# Side-chain variants of a nanobody against a DUF3489 domain-containing protein

The target is a DUF3489 domain-containing protein from Alphaproteobacteria.

Target sequence: MATSPNTAPKSSASPGSKLGQIIRLLQRTKGATIDDLVDATGWQPHSVRGAISGQLKKRHGLDVTATNDETRGRVYRLPKKAKTGGAK

Starting nanobody, numbered sequentially along the chain: DVQLVESGGGLVQPGGSLRLSCAASGYTSILGLMGWFRQAPGKEREFIGAINVDTGRTYYALSEKGRFTISRDNSKNTLYLQMNSLRPEDTAVYYCAASLDDNDLKEEFYEYWGQGTLVTVSS

In silico complex, binder last:
Amino acid sequence: MATSPNTAPKSSASPGSKLGQIIRLLQRTKGATIDDLVDATGWQPHSVRGAISGQLKKRHGLDVTATNDETRGRVYRLPKKAKTGGAK
Amino acid sequence: DVQLVESGGGLVQPGGSLRLSCAASGYTSILGLMGWFRQAPGKEREFIGAINVDTGRTYYALSEKGRFTISRDNSKNTLYLQMNSLRPEDTAVYYCAASLDDNDLKEEFYEYWGQGTLVTVSS
């Protein structure tokens, strides 16, 4: 009954959210470029970069890394957490 | 953005075969999984199987007995579902779906869905 004043959005790993889409793209083996994330979210590039630095790194403490790929340019990744339940 | 269009549905006799196609268009390079679901009248939508678009690895629902085969033509961004030994209980609307995720098969992670194509298996 009393949740209205503190309606925090579903932030990480939510299937329908744009932030969730970013996280899932970054967790793939091939990672994602800013252009990939822009296309997936429909956001401007600066909003995507802000989500990485603000929401993912600062708010959620996620270790987003970046490497340079000869073909794709700068590729961002988020290391996957081990899921023992999915092994075997 | 990504769009999915299914085709190949129709009326088929029990024991018959049918191949469904799903054409993907738009920014398809971001996709991780493509898969097939179906929904029979009055039932919940059920997972049939999926393919990882980068590795080609396929996944099938535990209830499948090898009657269905998923494949993909990378050059045309087209996903296929080959259905053999069809039975009346296979009658359903078949949906193509795609996910940005590359290994989590839960239905809730599929962001892109086609309109569905009806398959009727009847004498």
């Amino acid at each position: 009954m009393a949740t209205s004043p503190n309606t925090a959005p579903k932030s990480s790993a939510s299937p329908g959210s744009k932030l969730g889409q970013i996280i899932r793209l970054l967790q793939r083996t091939k990672g994602a470029t800013i252009d990939d994330l822009v296309d997936a979210t429909g956001w401007q590039p600066h909003s995507v970069r802000g989500a990485i630095s603000g929401q993912l790194k600062k708010r959620h403490g996620l270790d987003v890394t970046a490497t340079n790929d000869e073909t794709r340019g700068r590729v961002y990744r988020l290391p996957k957490k081990a899921k023992t339940g999915g092994a075997k | 953005d990504v769009q999915l269009v299914e085709s190949g549905g129709g009326l088929v006799q029990p024991g018959g075969s049918l191949r469904l196609s799903c054409a993907a268009s738009g920014y398809t390079s971001i996709l991780g999984l493509m898969g097939w679901f179906r929904q029979a009248p009055g039932k919940e939508r059920e997972f049939i199987g999926a393919i990882n678009v980068d590795t080609g690895r396929t996944y099938y629902a535990l209830s499948e007995k090898g009657r269905f085969t998923i494949s993909r033509d990378n050059s045309k961004n087209t996903l296929y579902l080959q259905m053999n030994s069809l039975r009346p209980e296979d009658t359903a609307v078949y949906y193509c779906a795609a996910s940005l995720d590359d290994n989590d098969l839960k239905e809730e992670f599929y962001e892109y869905w086609g309109q569905g194509t009806l398959v009727t298996v009847s004498s």

All structures and outcomes here are computed predictions, with no laboratory measurement behind them.

## Aspartate 101 to serine

With aspartate 101 to serine applied in the binder's CDR3 loop, binding is predicted to be greatly enhanced. The starting design has no reliable placement on the target, whereas the variant docks with Ser101 grazing target Arg24. So light a contact hardly explains the gain, though a small, neutral side chain may fit better here. This variant becomes the working design.

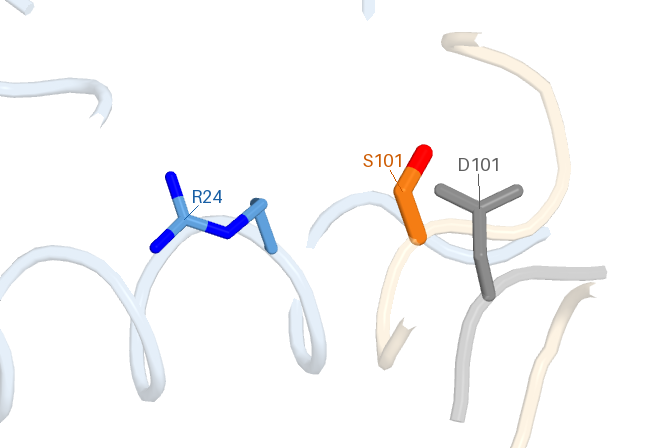
Aspartate 101 to serine beside target Arg24, with the old side chain gray, the new one orange and target residues blue. The close-ups each come from a single predicted structure, whose polar contacts are dashed; the text goes by what most predictions agree on, which may be fewer bonds.

## Leucine 31 to glutamate

It seems that leucine 31 to glutamate, placed in CDR1 of the working design, is highly unfavorable to predicted binding. Leu31 brushes target Arg28 and Lys30, but with Glu31 the complex is no longer well defined. Despite these basic neighbors, the position appears to prefer a hydrophobic side chain. Leucine stays.

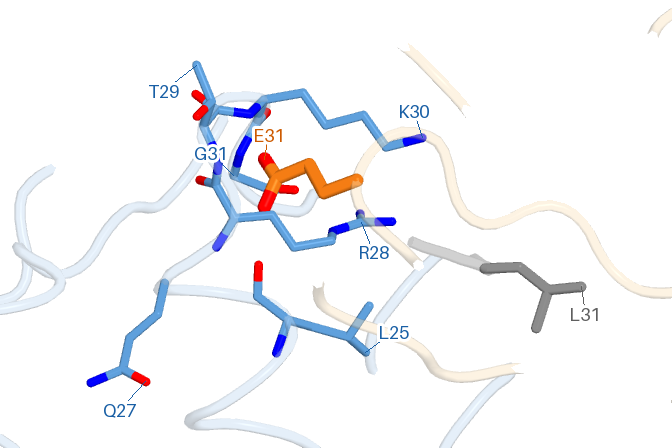
Leucine 31 to glutamate, overlaid on the earlier pose, near target Leu25, Arg28 and Lys30.

## Aspartate 54 to tryptophan

The predicted effect of aspartate 54 to tryptophan, in CDR2, is strongly unfavorable. Asp54 lies against target Lys30 and forms a salt bridge with it, while the variant finds no dependable binding mode. Lost charge pairing is a plausible cause, perhaps compounded by the bulky indole, and the mutation is dropped.

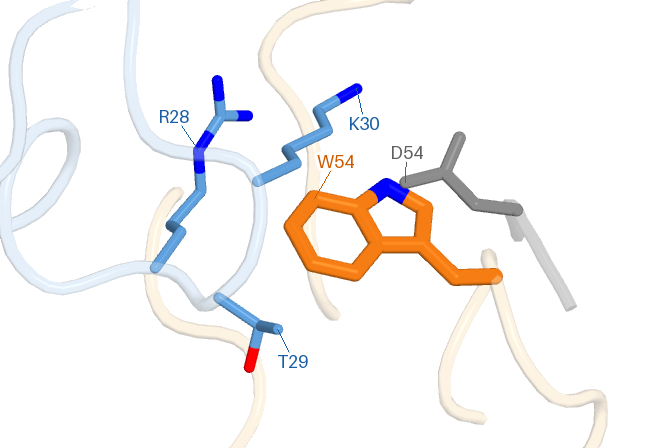
Aspartate 54 to tryptophan, with target Arg28, Thr29 and Lys30.

## Glutamate 111 to tyrosine

Glutamate 111 to tyrosine, in CDR3, is expected to give a much poorer binder than the working design. Glu111 makes a salt bridge to target Arg24, and with Tyr111 the docking becomes uncertain. An aromatic ring can stack against arginine, but here it apparently cannot replace the negative charge. Glutamate is retained.

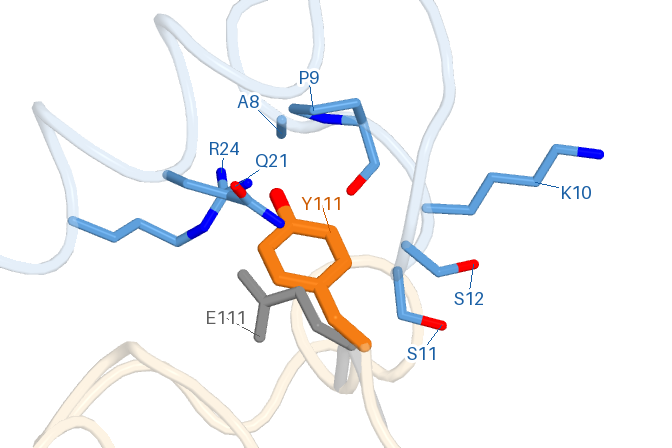
Glutamate 111 to tyrosine, overlaid on the earlier pose, with target Ala8 through Ser12, Gln21 and Arg24.

## Tyrosine 27 to arginine and serine 101 to threonine

In the variant combining tyrosine 27 to arginine with serine 101 to threonine, the binder's modelled hold on the target is far weaker. Beforehand, Tyr27 in CDR1 rests against target Asp39 and Ser101 skims target Arg24; afterwards, no arrangement is convincing. Either the lost ring or threonine's extra methyl group could be responsible, and neither mutation is kept.

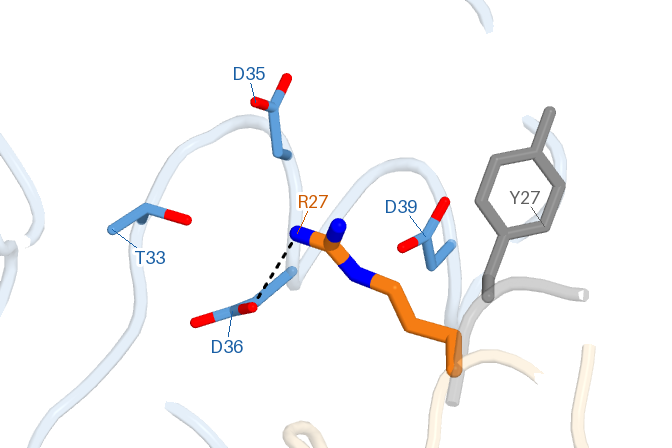
Tyrosine 27 to arginine, with target Thr33, Asp35, Asp36 and Asp39.

## Serine 29 to histidine

With serine 29 to histidine applied in CDR1, predicted binding is enhanced. Ser29 makes a backbone hydrogen bond to target Lys30. In the variant the binder repositions, and His29 both hydrogen-bonds to target Asp39 and packs against it. The imidazole probably helps by offering a donor and a flat surface with more reach than serine has. His29 joins the working design.

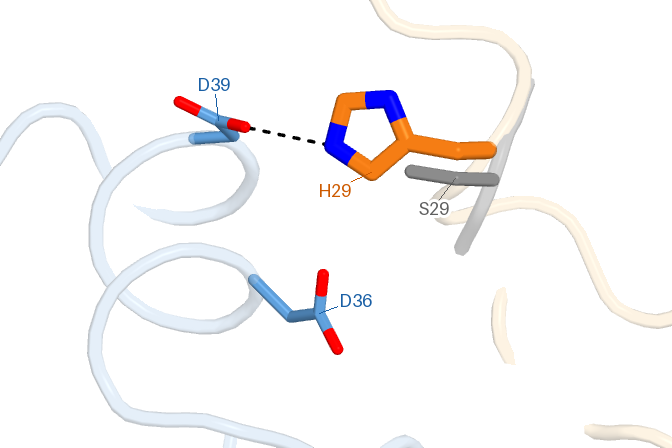
Serine 29 to histidine, with target Asp36 and Asp39.

## Leucine 31 to phenylalanine

Leucine 31 to phenylalanine, placed in the working design, seems inconsequential for predicted binding. Although the binder moves, Phe31 keeps the same glancing contact with target Arg28 and Lys30. Set beside the glutamate result, this suggests that hydrophobic character matters more here than exact shape. The working design keeps leucine.

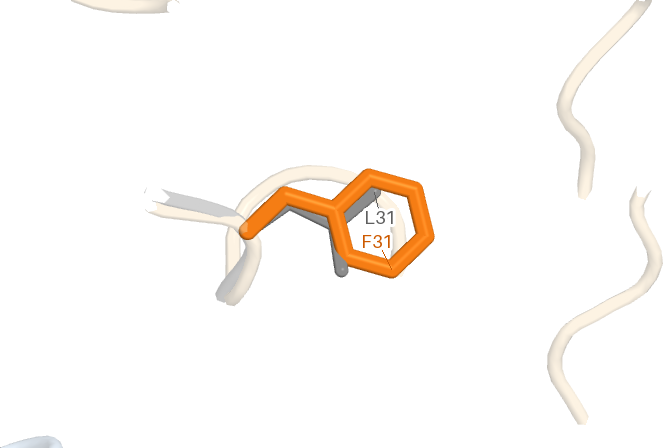
Leucine 31 to phenylalanine, with the previous binder superimposed on the new pose.

## Phenylalanine 109 to leucine and tyrosine 110 to phenylalanine

The computed effect of phenylalanine 109 to leucine together with tyrosine 110 to phenylalanine, both in CDR3, is favorable. Leu109 lies against target Arg24 as Phe109 does, and binder position 110 has no persistent target contact with either ring. The pose adjusts, possibly because the loop packs differently, but the contacts do not explain the gain or assign it to one mutation. Both are carried forward.

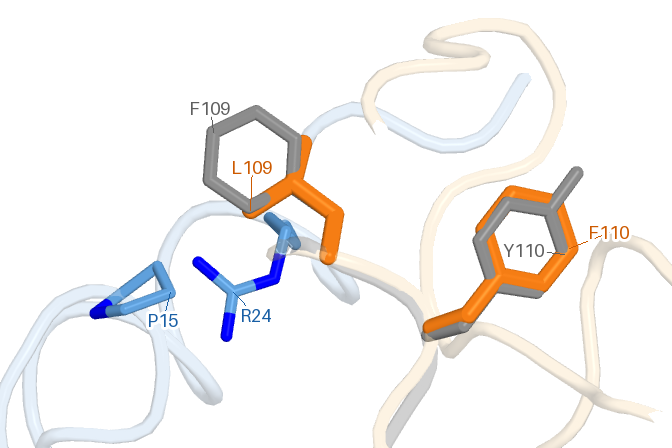
Phenylalanine 109 to leucine and tyrosine 110 to phenylalanine near target Pro15 and Arg24, with the previous binder superimposed on the new pose.

## Tyrosine 59 to asparagine and leucine 105 to aspartate

Tyrosine 59 to asparagine in CDR2, with leucine 105 to aspartate in CDR3, is predicted to make a far poorer binder. Tyr59 lightly meets target Ala87, and Leu105 grazes target Thr84, Gly85 and Gly86. Neither replacement maintains contact.

As the binder shifts, its Asn103 also loses its packing against target Lys80, and its Glu111 loses a hydrogen bond to target Gln21. One or both of the larger original side chains may therefore help orient the binder. Both stay.

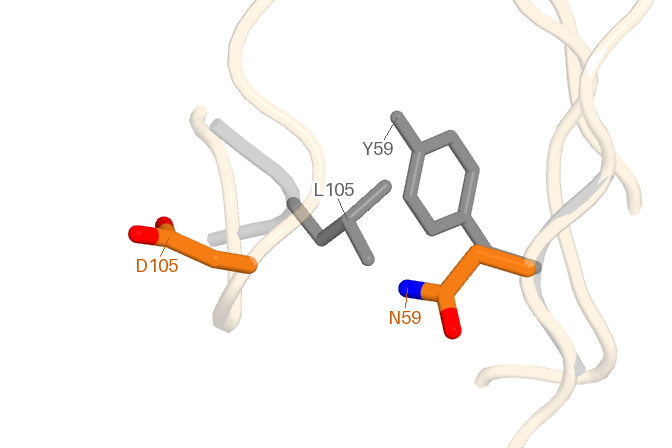
Tyrosine 59 to asparagine and leucine 105 to aspartate, with the previous binder superimposed on the new pose.

## Leucine 31 to valine and aspartate 54 to asparagine

In the variant carrying leucine 31 to valine and aspartate 54 to asparagine, the computed hold on the target is much weaker. Leu31 brushes target Arg28 and Lys30, and Asp54 pairs with that lysine; the variant cannot be placed reliably. Asparagine keeps aspartate's shape without its charge, which points to the salt bridge, although valine may contribute. The pair is discarded.

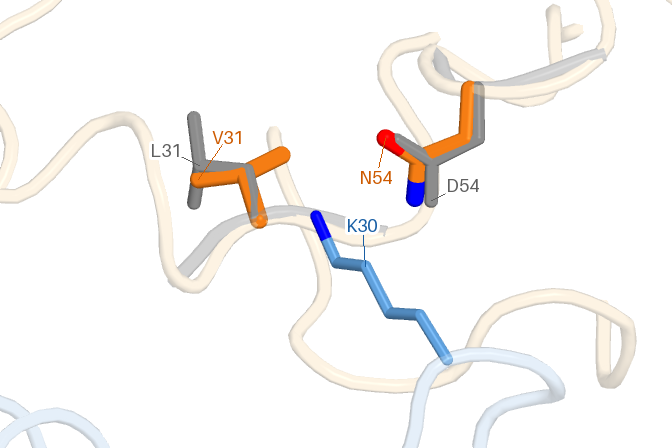
Leucine 31 to valine and aspartate 54 to asparagine, overlaid on the earlier pose, with target Lys30.

## Serine 101 to glutamine

With serine 101 to glutamine applied, binding is expected to be sharply reduced. Ser101 only just reaches target Arg24, yet Gln101 leaves the whole complex in doubt. Since charged aspartate and neutral glutamine both fare much worse than serine, limited room is a likelier explanation than charge alone. Serine remains.

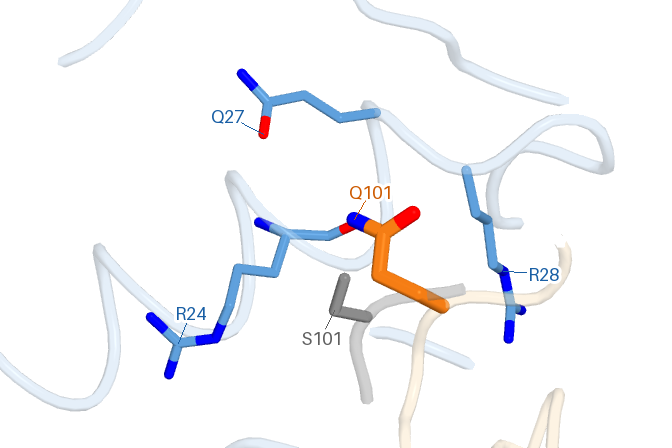
Serine 101 to glutamine, with target Arg24, Gln27 and Arg28.

## Aspartate 102 to leucine

It appears that aspartate 102 to leucine, in CDR3, is very unfavorable to modelled binding. Asp102 sits against target Arg28, hydrogen-bonds to the backbone and side chain of target Thr29, and forms a salt bridge with target Lys80. Leucine is similar in shape but can make none of these polar interactions, which probably explains why no clear pose emerges. Aspartate is kept.

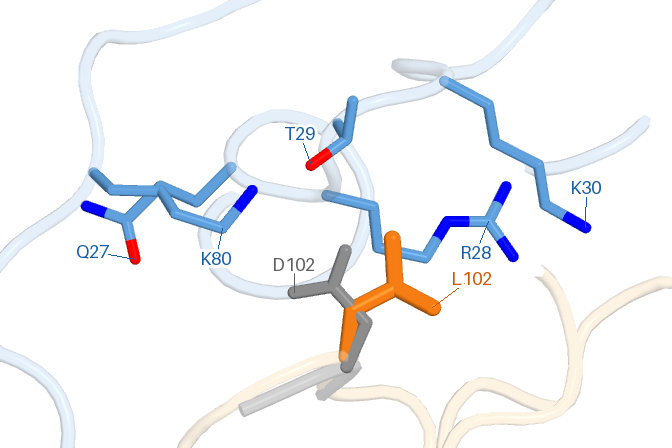
Aspartate 102 to leucine, overlaid on the earlier pose, with target Gln27 through Lys30 and Lys80.

## Arginine 57 to lysine

The predicted effect of arginine 57 to lysine, in CDR2, is essentially null. Neither side chain makes lasting contact with the target, and the positive charge is conserved, so the interface presumably changes little. The working design retains Arg57.

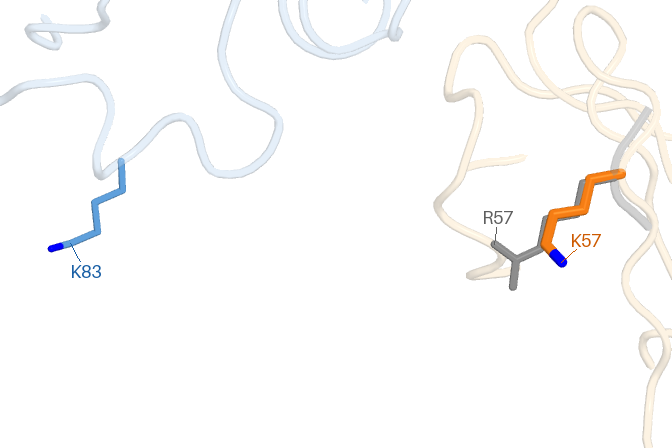
Arginine 57 to lysine, with target Lys83.

## Aspartate 102 to tyrosine

Aspartate 102 to tyrosine is expected to yield a far poorer binder than the working design. The network linking Asp102 to target Arg28, Thr29 and Lys80 gives way to an ill-defined complex. Tyrosine can hydrogen-bond but, like leucine, is uncharged, so the site seems to call for a compact carboxylate. The mutation is not adopted.

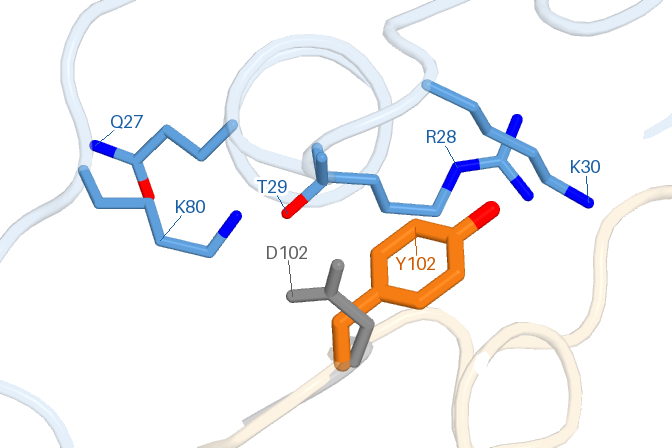
Aspartate 102 to tyrosine, overlaid on the earlier pose, with target Gln27 through Lys30 and Lys80.

## Aspartate 54 to glutamine and asparagine 103 to glutamine

In the variant with aspartate 54 to glutamine and asparagine 103 to glutamine, the predicted hold on the target is far weaker. In the working design, Asp54 pairs with target Lys30, while Asn103 in CDR3 lies against target Lys80 and makes a backbone hydrogen bond to target Thr84. The variant has no trustworthy placement. Losing the charge at position 54 again fits, but the longer side chain at 103 cannot be judged separately. Neither mutation is kept.

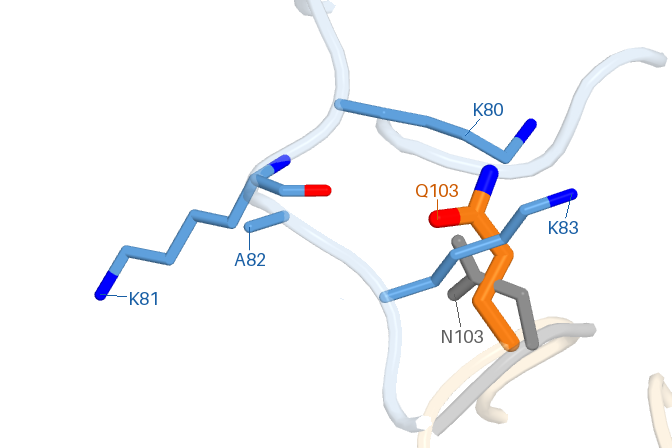
Asparagine 103 to glutamine, overlaid on the earlier pose, with target Lys80 through Lys83.

## Tyrosine 27 to arginine

With tyrosine 27 to arginine applied alone, predicted binding is greatly reduced. Tyr27 packs against Asp39 on a target helix, and although arginine could in principle pair with that acid, the variant does not dock convincingly. The ring's packing appears to matter more than an opposite charge. This mutation could thus account for the earlier loss alongside threonine 101, whose own effect remains unknown. Tyrosine stays.

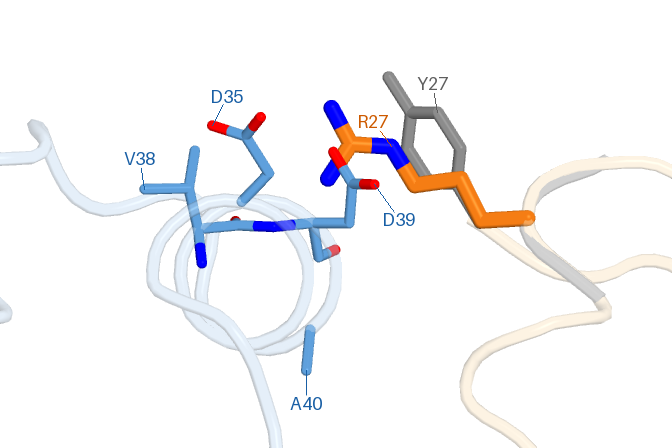
Tyrosine 27 to arginine, overlaid on the earlier pose, with target Asp35, Val38, Asp39 and Ala40.

## The final design and what the target favors

The best design in the series carries serine 29 to histidine, aspartate 101 to serine, phenylalanine 109 to leucine and tyrosine 110 to phenylalanine. Its interface is modelled with confidence, and it is predicted to bind far better than the start.

Final sequence: DVQLVESGGGLVQPGGSLRLSCAASGYTHILGLMGWFRQAPGKEREFIGAINVDTGRTYYALSEKGRFTISRDNSKNTLYLQMNSLRPEDTAVYYCAASLSDNDLKEELFEYWGQGTLVTVSS

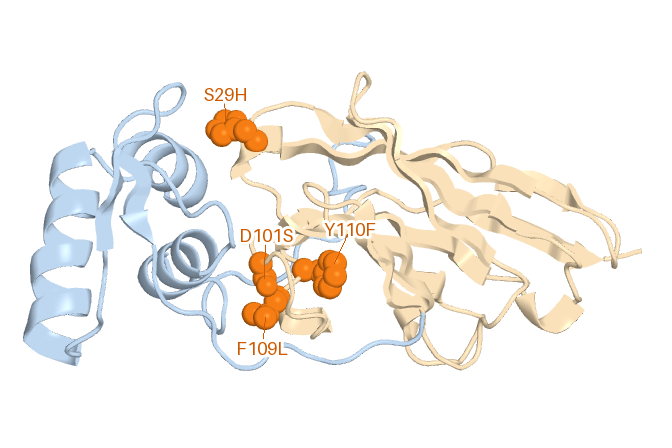
The final complex, with the target pale blue, the binder pale orange and side chains that differ from the start as orange spheres.

The predictions favor a binder that meets the target's basic residues with well-placed carboxylates: Asp54 for target Lys30, Asp102 for target Lys80 and nearby Thr29, and Glu111 for target Arg24 and nearby Gln21. At target Asp39 they favor rings, with Tyr27 packing and His29 adding a hydrogen bond.

Further packing surrounds these sites. Binder Leu109 meets target Arg24, and binder Asn103 meets target Lys80. Three hydrophobic binder residues, untested by mutation, also take part: Ile30 against target Ala40, Leu100 against target Gln21 and Leu25, and framework Trp113 against target Ala8 and Pro9.

Binder positions with little contact matter too. The predictions favor a small serine at 101, leucine or phenylalanine at 31, and Phe110 together with Leu109, while position 57 accepts arginine or lysine. They disfavor removing any of the three carboxylates, placing arginine at 27, or replacing Tyr59 and Leu105 together with small polar residues. Nor do they favor an acid merely because a basic target residue is near, as positions 31 and 101 show.